Target, the ribosomal processing cysteine protease Prp from Cohnella: MVTITIYRGRDDRIKRFSVTGHAMYDDPGKDIVCAGVSAITVGAVNAIEKLTGLVPEADMKSGWLSATAPQSEEAYRNDQVQLLLEGMIVGLESIVEQYRKHVKIKHALAKEGG

Starting binder, an antibody Fv: VH: QVQLQQSGADLVRPGASVKLSCTASGFDVFYSYIHWVKQRPEQGLEWIGRINSFLGNIKYAPKFQDKATLTADTSSNTAYLQLSSLTSEDTAVYYCGRINKFDSWGQGTTLTVSS VL: DIVMTQSQKLMSTSVGDRVSITCKASQIIVTNLAWYQQKPGQSPKPLIYLASTRHTGVPDRFTGSGSGTDFTLTINNVQSDDLADYFCLQYGTLPFTFGAGTKLELK

Binder residues carry H: for the heavy chain or L: for the light chain, numbered sequentially along each. Target residues have no prefix.

The site spans a helix bearing Val42, Asn46 and Glu49, a strand bearing Met60 and Lys61, and nearby loops. At the start, CDR-H2 meets the helix and Met60, while CDR-H1 lies along Met60 to Ser62. CDR-L3 reaches Glu49 and Val55, and CDR-L1 touches Gln71 to Glu73.

All structures and outcomes here are computed, with no experimental confirmation. Each design is made from and compared with the best so far, called the reference.

## Design 1: L:28

Does L:p.Ile28Tyr make the binder hold the target more tightly or more loosely?

Prediction: More loosely, so the starting binder remains the reference.

L:Ile28 in CDR-L1 rests against Glu73. With the larger, aromatic tyrosine, the binder has no reliable modelled placement, so there are no new contacts to explain the drop.

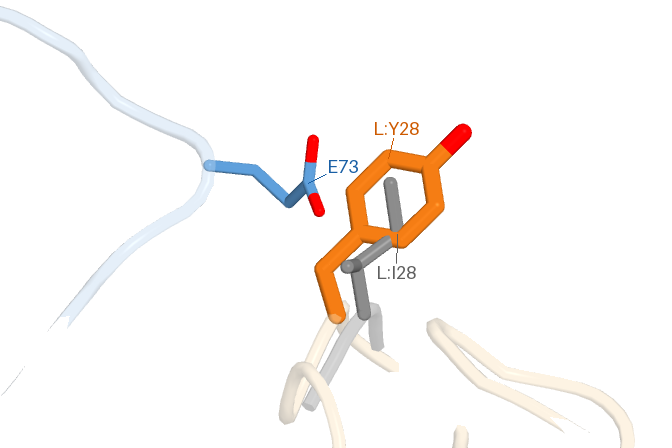
L:p.Ile28Tyr beside Glu73, with the old side chain in gray, the new one in orange and target residues in blue. Throughout, dashed lines are the polar contacts of just the one model drawn; the description keeps to bonds found in a majority of the models.

## Design 2: L:92

Does L:p.Gly92Leu cost us anything in binding?

Prediction: No, it gains binding and becomes the reference.

L:Gly92 in CDR-L3 makes a backbone-to-backbone hydrogen bond with Val55. Leucine keeps it and adds a side chain against Leu54, which plausibly covers surface that glycine leaves bare. The gain comes even though L:Val30 loses Gln71 and L:Leu94 loses Glu49.

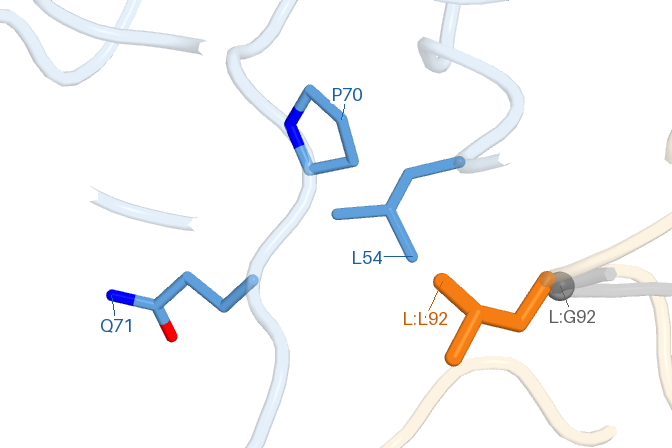
L:p.Gly92Leu with Leu54, Pro70 and Gln71.

## Design 3: H:50, H:55 and L:93

How would H:p.Arg50Tyr + H:p.Leu55Thr + L:p.Thr93His change engagement with the target?

Prediction: Engagement weakens greatly, and the reference stays.

In CDR-H2, H:Arg50 forms a salt bridge with Glu49, while H:Leu55 nestles against Val42 and Met60 and hydrogen-bonds to Asn46 through its backbone. L:Thr93 only grazes Gly53 to Val55. The variant finds no dependable pose. Removing the charge and shrinking the leucine are both plausible causes, but no mutation is tested alone.

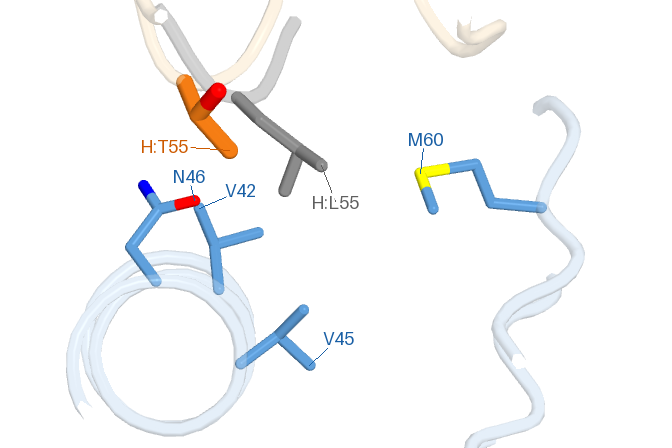
H:p.Leu55Thr, with the variant laid onto the earlier design's pose, near Val42, Val45, Asn46 and Met60.

## Design 4: H:54

Is H:p.Phe54Tyr worth making?

Prediction: Probably, yes. Binding is expected to rise, and this becomes the reference.

H:Phe54 in CDR-H2 lies against Val42 and Met60. Tyrosine keeps the ring on that hydrophobic patch and adds a hydrogen bond to Ser38. The hydroxyl seems to suit the patch's polar edge, although this particular bond need not explain the whole gain.

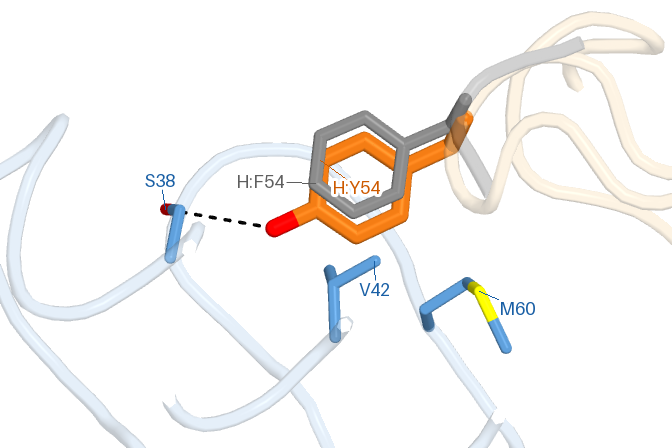
H:p.Phe54Tyr with Ser38, Val42 and Met60.

## Design 5: H:100 and L:30

Is binding tighter or looser with H:p.Asn100Ser + L:p.Val30Phe?

Prediction: Looser, so neither mutation is kept.

H:Asn100 in CDR-H3 hydrogen-bonds to Glu57, which the shorter serine hardly reaches. L:Phe30 touches Gln71 as well as the Ser72 that valine already meets. Elsewhere, H:Leu55 loses contact with Val45 and H:Asn57 loses its hydrogen bond to Glu49. These losses may outweigh the added ring contact, but the two mutations cannot be separated.

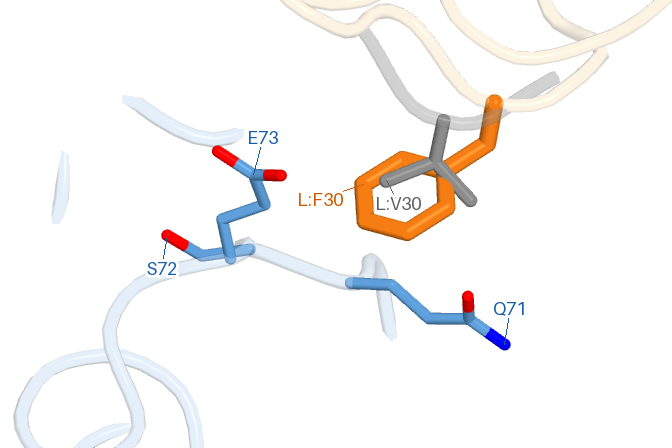
L:p.Val30Phe with Gln71, Ser72 and Glu73.

## Design 6: L:94

Is there a binding cost to L:p.Leu94Lys?

Prediction: Yes, a large one. The reference is unchanged.

L:Leu94 in CDR-L3 sits against Val55. Lysine gives up that contact to lie along Glu49 and form a salt bridge with it. The new charge pair is apparently a poor trade for hydrophobic packing, perhaps because Glu49 already has H:Arg50 as a partner and lysine is costly to pull out of water.

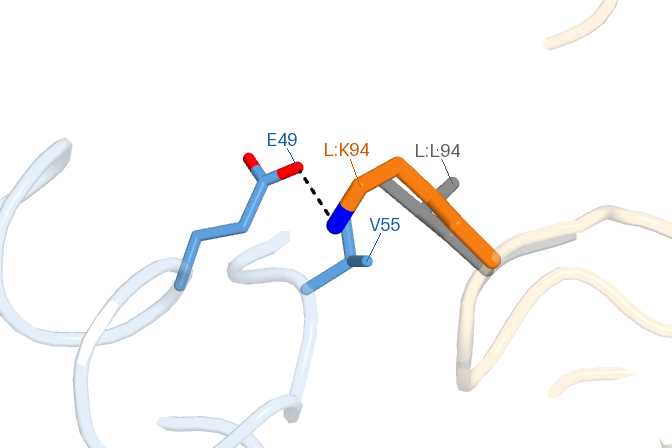
L:p.Leu94Lys with Glu49 and Val55.

## Design 7: H:31, H:54 and L:92

What does H:p.Tyr31Trp + H:p.Tyr54Asp + L:p.Leu92Tyr do to engagement?

Prediction: It weakens engagement sharply, and all three are set aside.

H:Tyr31 in CDR-H1 covers Met60, Lys61 and Ser62. H:Tyr54 meets Ser38, Val42 and Met60, and L:Leu92 meets Leu54 and Val55. No convincing complex emerges after the changes. Aspartate would put a charge on a hydrophobic patch and the larger side chains might crowd their sites, but their shares are unknown.

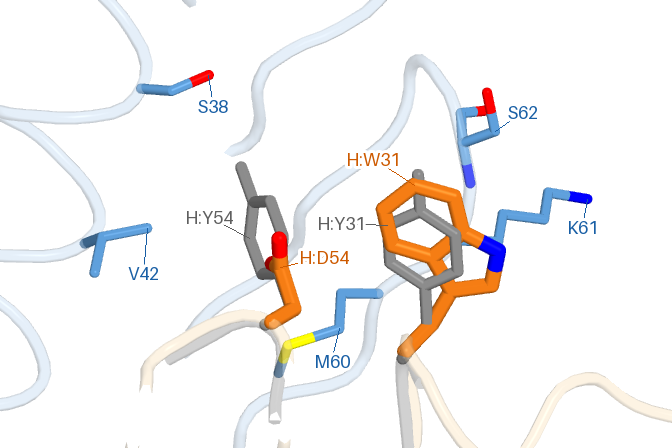
H:p.Tyr31Trp + H:p.Tyr54Asp, with the variant laid onto the earlier design's pose, near Ser38, Val42 and Met60 to Ser62.

## Design 8: H:31

Would H:p.Tyr31Phe be worthwhile?

Prediction: Not for binding, where little change is expected. The reference keeps H:Tyr31.

Phenylalanine covers Met60, Lys61 and Ser62 as tyrosine does, suggesting that the hydroxyl contributes little. The hydrogen bond from H:Tyr54 to Ser38 also disappears without an evident penalty.

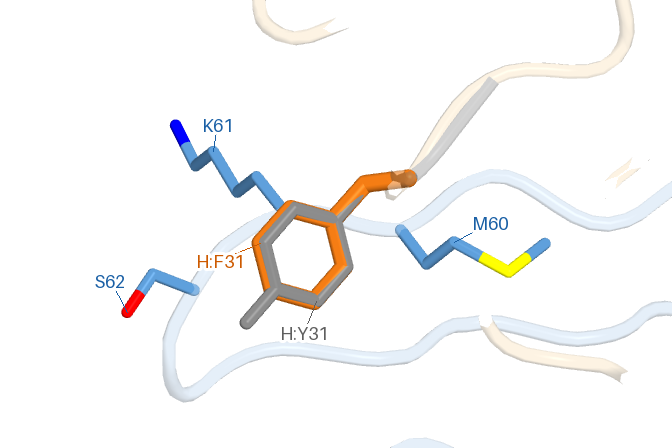
H:p.Tyr31Phe with Met60, Lys61 and Ser62.

## Design 9: H:55

Does the H:p.Leu55Trp variant bind more tightly or more loosely than the reference?

Prediction: Far more loosely, so leucine stays.

H:Leu55 fits among Val42, Val45 and Met60, with its backbone bonded to Asn46. Tryptophan leaves the binder without a well-defined position. It is hydrophobic too, so the likelier trouble is that its broad, rigid rings do not fit a space that suits leucine.

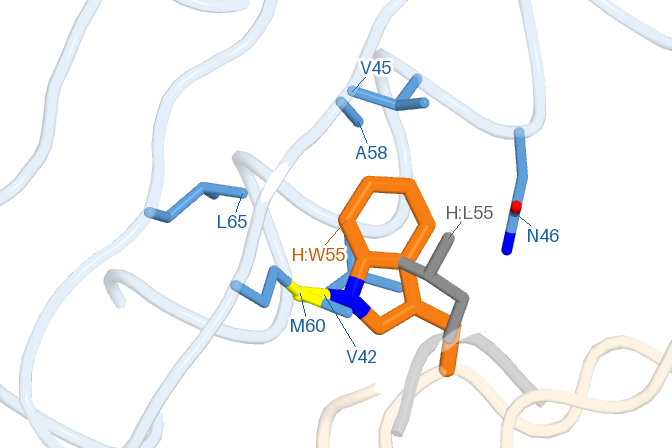
H:p.Leu55Trp with Val42, Val45, Asn46 and Met60.

## Design 10: H:28, H:102 and L:28

Do we give up any binding with H:p.Asp28Glu + H:p.Phe102Asn + L:p.Ile28Tyr?

Prediction: No, binding improves, and all three enter the reference.

H:28 makes no lasting target contact as either acid. H:Phe102 in CDR-H3 makes none either, but asparagine there hydrogen-bonds to Asp59. L:Tyr28 rests on Glu73 as isoleucine does, and H:Tyr54 loses its bond to Ser38.

The Asp59 bond is an appealing explanation, though it is not isolated. The same L:p.Ile28Tyr is unfavorable alone in Design 1, so its effect may depend on the surrounding sequence, or its companions may outweigh it.

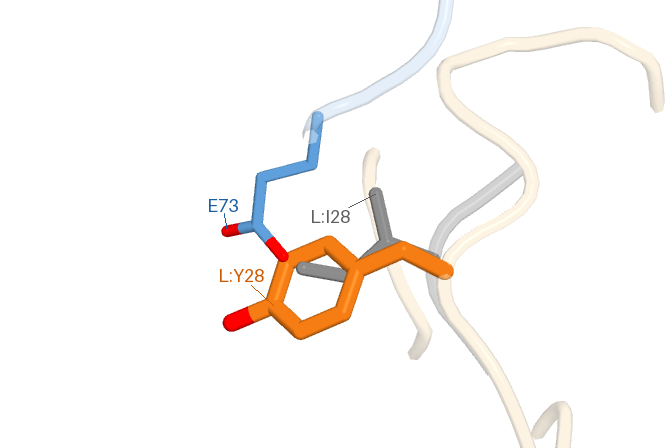
L:p.Ile28Tyr with Glu73.

## Design 11: H:31 and H:50

How does engagement respond to H:p.Tyr31Phe + H:p.Arg50Leu?

Prediction: It falls steeply, and the reference stands.

No trustworthy pose remains to compare with H:Tyr31 on Met60 to Ser62 and H:Arg50 on Glu49. Because H:p.Tyr31Phe is tolerated in Design 8, albeit on an earlier reference, suspicion falls on H:p.Arg50Leu. Leucine cannot replace the salt bridge to Glu49.

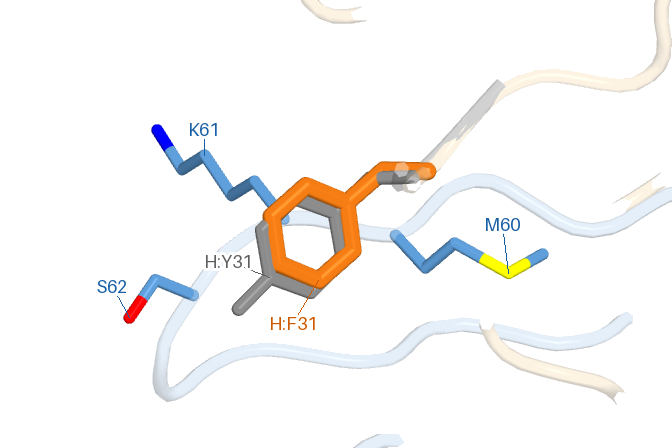
H:p.Tyr31Phe with Met60, Lys61 and Ser62.

## Design 12: H:31

Is H:p.Tyr31Val worth a try?

Prediction: Probably not, since binding is expected to drop a long way. Tyrosine stays.

Without the ring across Met60, Lys61 and Ser62, the binder's placement becomes uncertain. Phenylalanine serves here and valine does not, which suggests that this stretch needs a flat ring with more reach than a short, branched side chain has.

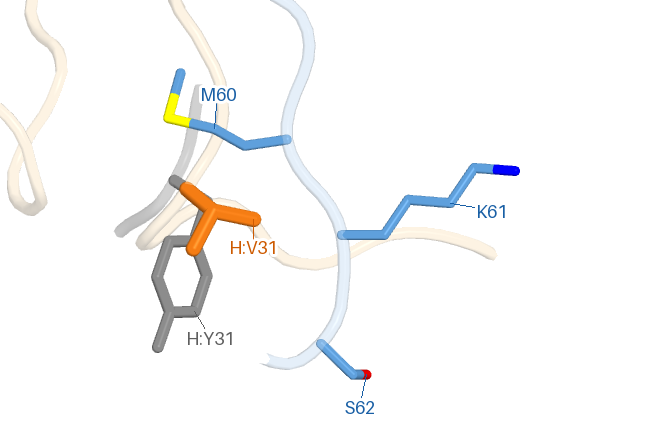
H:p.Tyr31Val with Met60, Lys61 and Ser62.

## Design 13: L:30 and L:91

Does L:p.Val30Thr + L:p.Tyr91Ser tighten or loosen binding?

Prediction: It tightens binding, and the pair joins the reference.

L:Val30 now only brushes Gln71 and Ser72, whereas threonine, similar in size but polar, settles against Gln71. L:91 in CDR-L3 scarcely touches Val55 as either tyrosine or serine. A salt bridge between H:Lys101 and Asp59 is lost. Threonine may suit the polar loop better, but the contacts explain little and neither mutation can take sole credit.

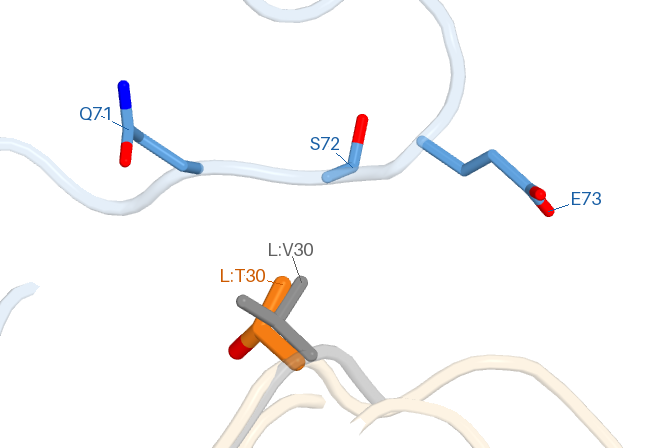
L:p.Val30Thr with Gln71, Ser72 and Glu73.

## Design 14: H:57

Does H:p.Asn57Thr cost any binding?

Prediction: No, binding holds about level. The reference retains asparagine.

H:Asn57 in CDR-H2 hydrogen-bonds to Asn46 and Glu49, while threonine makes only faint contact with Asn46. These bonds seem to add little overall, perhaps because water can satisfy the same groups. That also makes the lost Glu49 bond a doubtful explanation for Design 5.

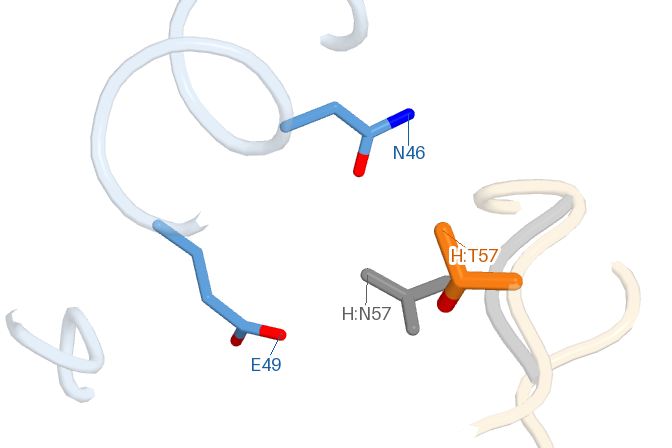
H:p.Asn57Thr with Asn46 and Glu49.

## Design 15: L:92

How would L:p.Leu92Gln alter engagement?

Prediction: It leaves engagement essentially unchanged, and leucine stays.

Glutamine keeps the backbone bond with Val55 but exchanges the Leu54 contact for a hydrogen bond to the backbone of Gln71. The position apparently accepts either a hydrophobic or a polar side chain, provided it reaches a partner.

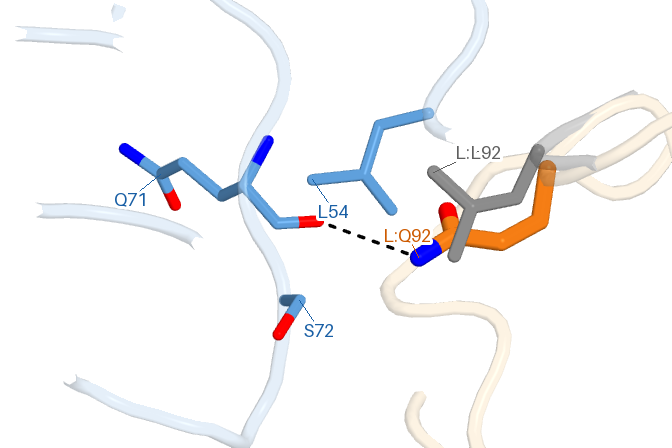
L:p.Leu92Gln with Leu54, Gln71 and Ser72.

## Design 16: H:54, H:57 and L:28

Would H:p.Tyr54Leu + H:p.Asn57Lys + L:p.Tyr28Leu pay off?

Prediction: Probably not. Much weaker binding is expected, and none is kept.

In the reference, H:Tyr54 lies on Val42 and Met60, H:Asn57 bonds to Asn46 and Glu49, and L:Tyr28 touches Ser72 and Glu73. The variant has no settled pose. Losing the H:54 ring or placing a long, charged lysine near H:Arg50 could be responsible, but the combination leaves the cause open.

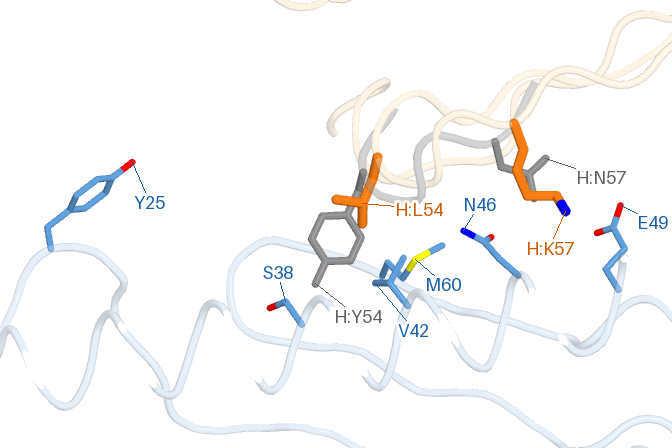
H:p.Tyr54Leu + H:p.Asn57Lys with Ser38, Val42, Asn46, Glu49 and Met60.

## Design 17: H:31 and H:55

Is the hold on the target tighter or looser with H:p.Tyr31Ile + H:p.Leu55Tyr?

Prediction: Much looser, so the reference is unchanged.

H:Tyr31 and H:Leu55 both touch Met60, with the leucine also meeting Val42 and Asn46. Their replacements yield no credible arrangement. The pair echoes Designs 12 and 9, with a branched side chain replacing the H:31 ring and a bulky ring replacing leucine. Either might be enough.

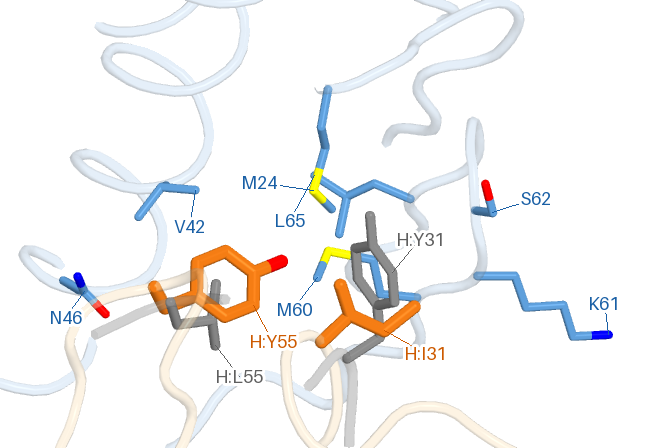
H:p.Tyr31Ile + H:p.Leu55Tyr with Val42, Asn46 and Met60 to Ser62.

## Design 18: L:28

Is any binding lost with L:p.Tyr28Val?

Prediction: No, it stays about the same. The reference keeps tyrosine.

L:Tyr28 touches Ser72 and Glu73, and the smaller valine retains only Glu73. The ring therefore seems dispensable, which fits the view that the gain in Design 10 owes more to its other mutations.

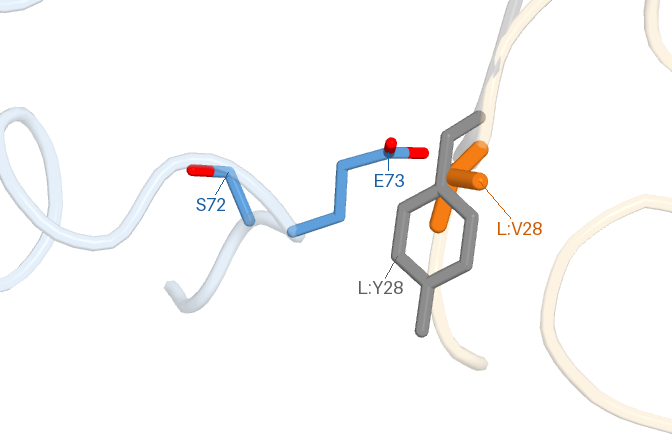
L:p.Tyr28Val with Ser72 and Glu73.

## The resulting binder

The best overall is Design 13: VH: QVQLQQSGADLVRPGASVKLSCTASGFEVFYSYIHWVKQRPEQGLEWIGRINSYLGNIKYAPKFQDKATLTADTSSNTAYLQLSSLTSEDTAVYYCGRINKNDSWGQGTTLTVSS VL: DIVMTQSQKLMSTSVGDRVSITCKASQYITTNLAWYQQKPGQSPKPLIYLASTRHTGVPDRFTGSGSGTDFTLTINNVQSDDLADYFCLQSLTLPFTFGAGTKLELK

It carries H:p.Asp28Glu + H:p.Phe54Tyr + H:p.Phe102Asn + L:p.Ile28Tyr + L:p.Val30Thr + L:p.Tyr91Ser + L:p.Gly92Leu. It is predicted to bind far better than the starting binder, and its interface is modelled with confidence.

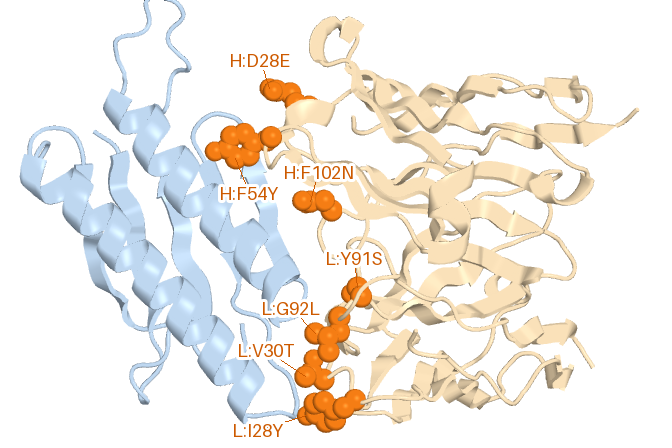
The whole final complex, with the target in pale blue, the binder in pale orange and side chains that differ from the start as orange spheres.

## What this target wants

The predictions favor close-fitting hydrophobic cover around Val42 and Met60. That means tyrosine or phenylalanine at H:31, leucine at H:55, and a ring at H:54, where tyrosine outperforms phenylalanine even though its Ser38 bond does not persist. They also favor H:Arg50 opposite Glu49, though it is only ever replaced alongside other mutations.

On the light chain, they favor leucine at L:94 against Val55 and either leucine or glutamine at L:92, with its backbone bond to Val55 intact. H:Asn102 at Asp59 and L:Thr30 at Gln71 are supported only as parts of combinations. H:57 tolerates threonine, and L:28 tolerates valine in the final setting.

The predictions argue against valine at H:31, tryptophan at H:55, lysine at L:94 and, less directly, removing the charge at H:50. Here they reward preserving the hydrophobic fit more consistently than adding a hydrogen bond or salt bridge.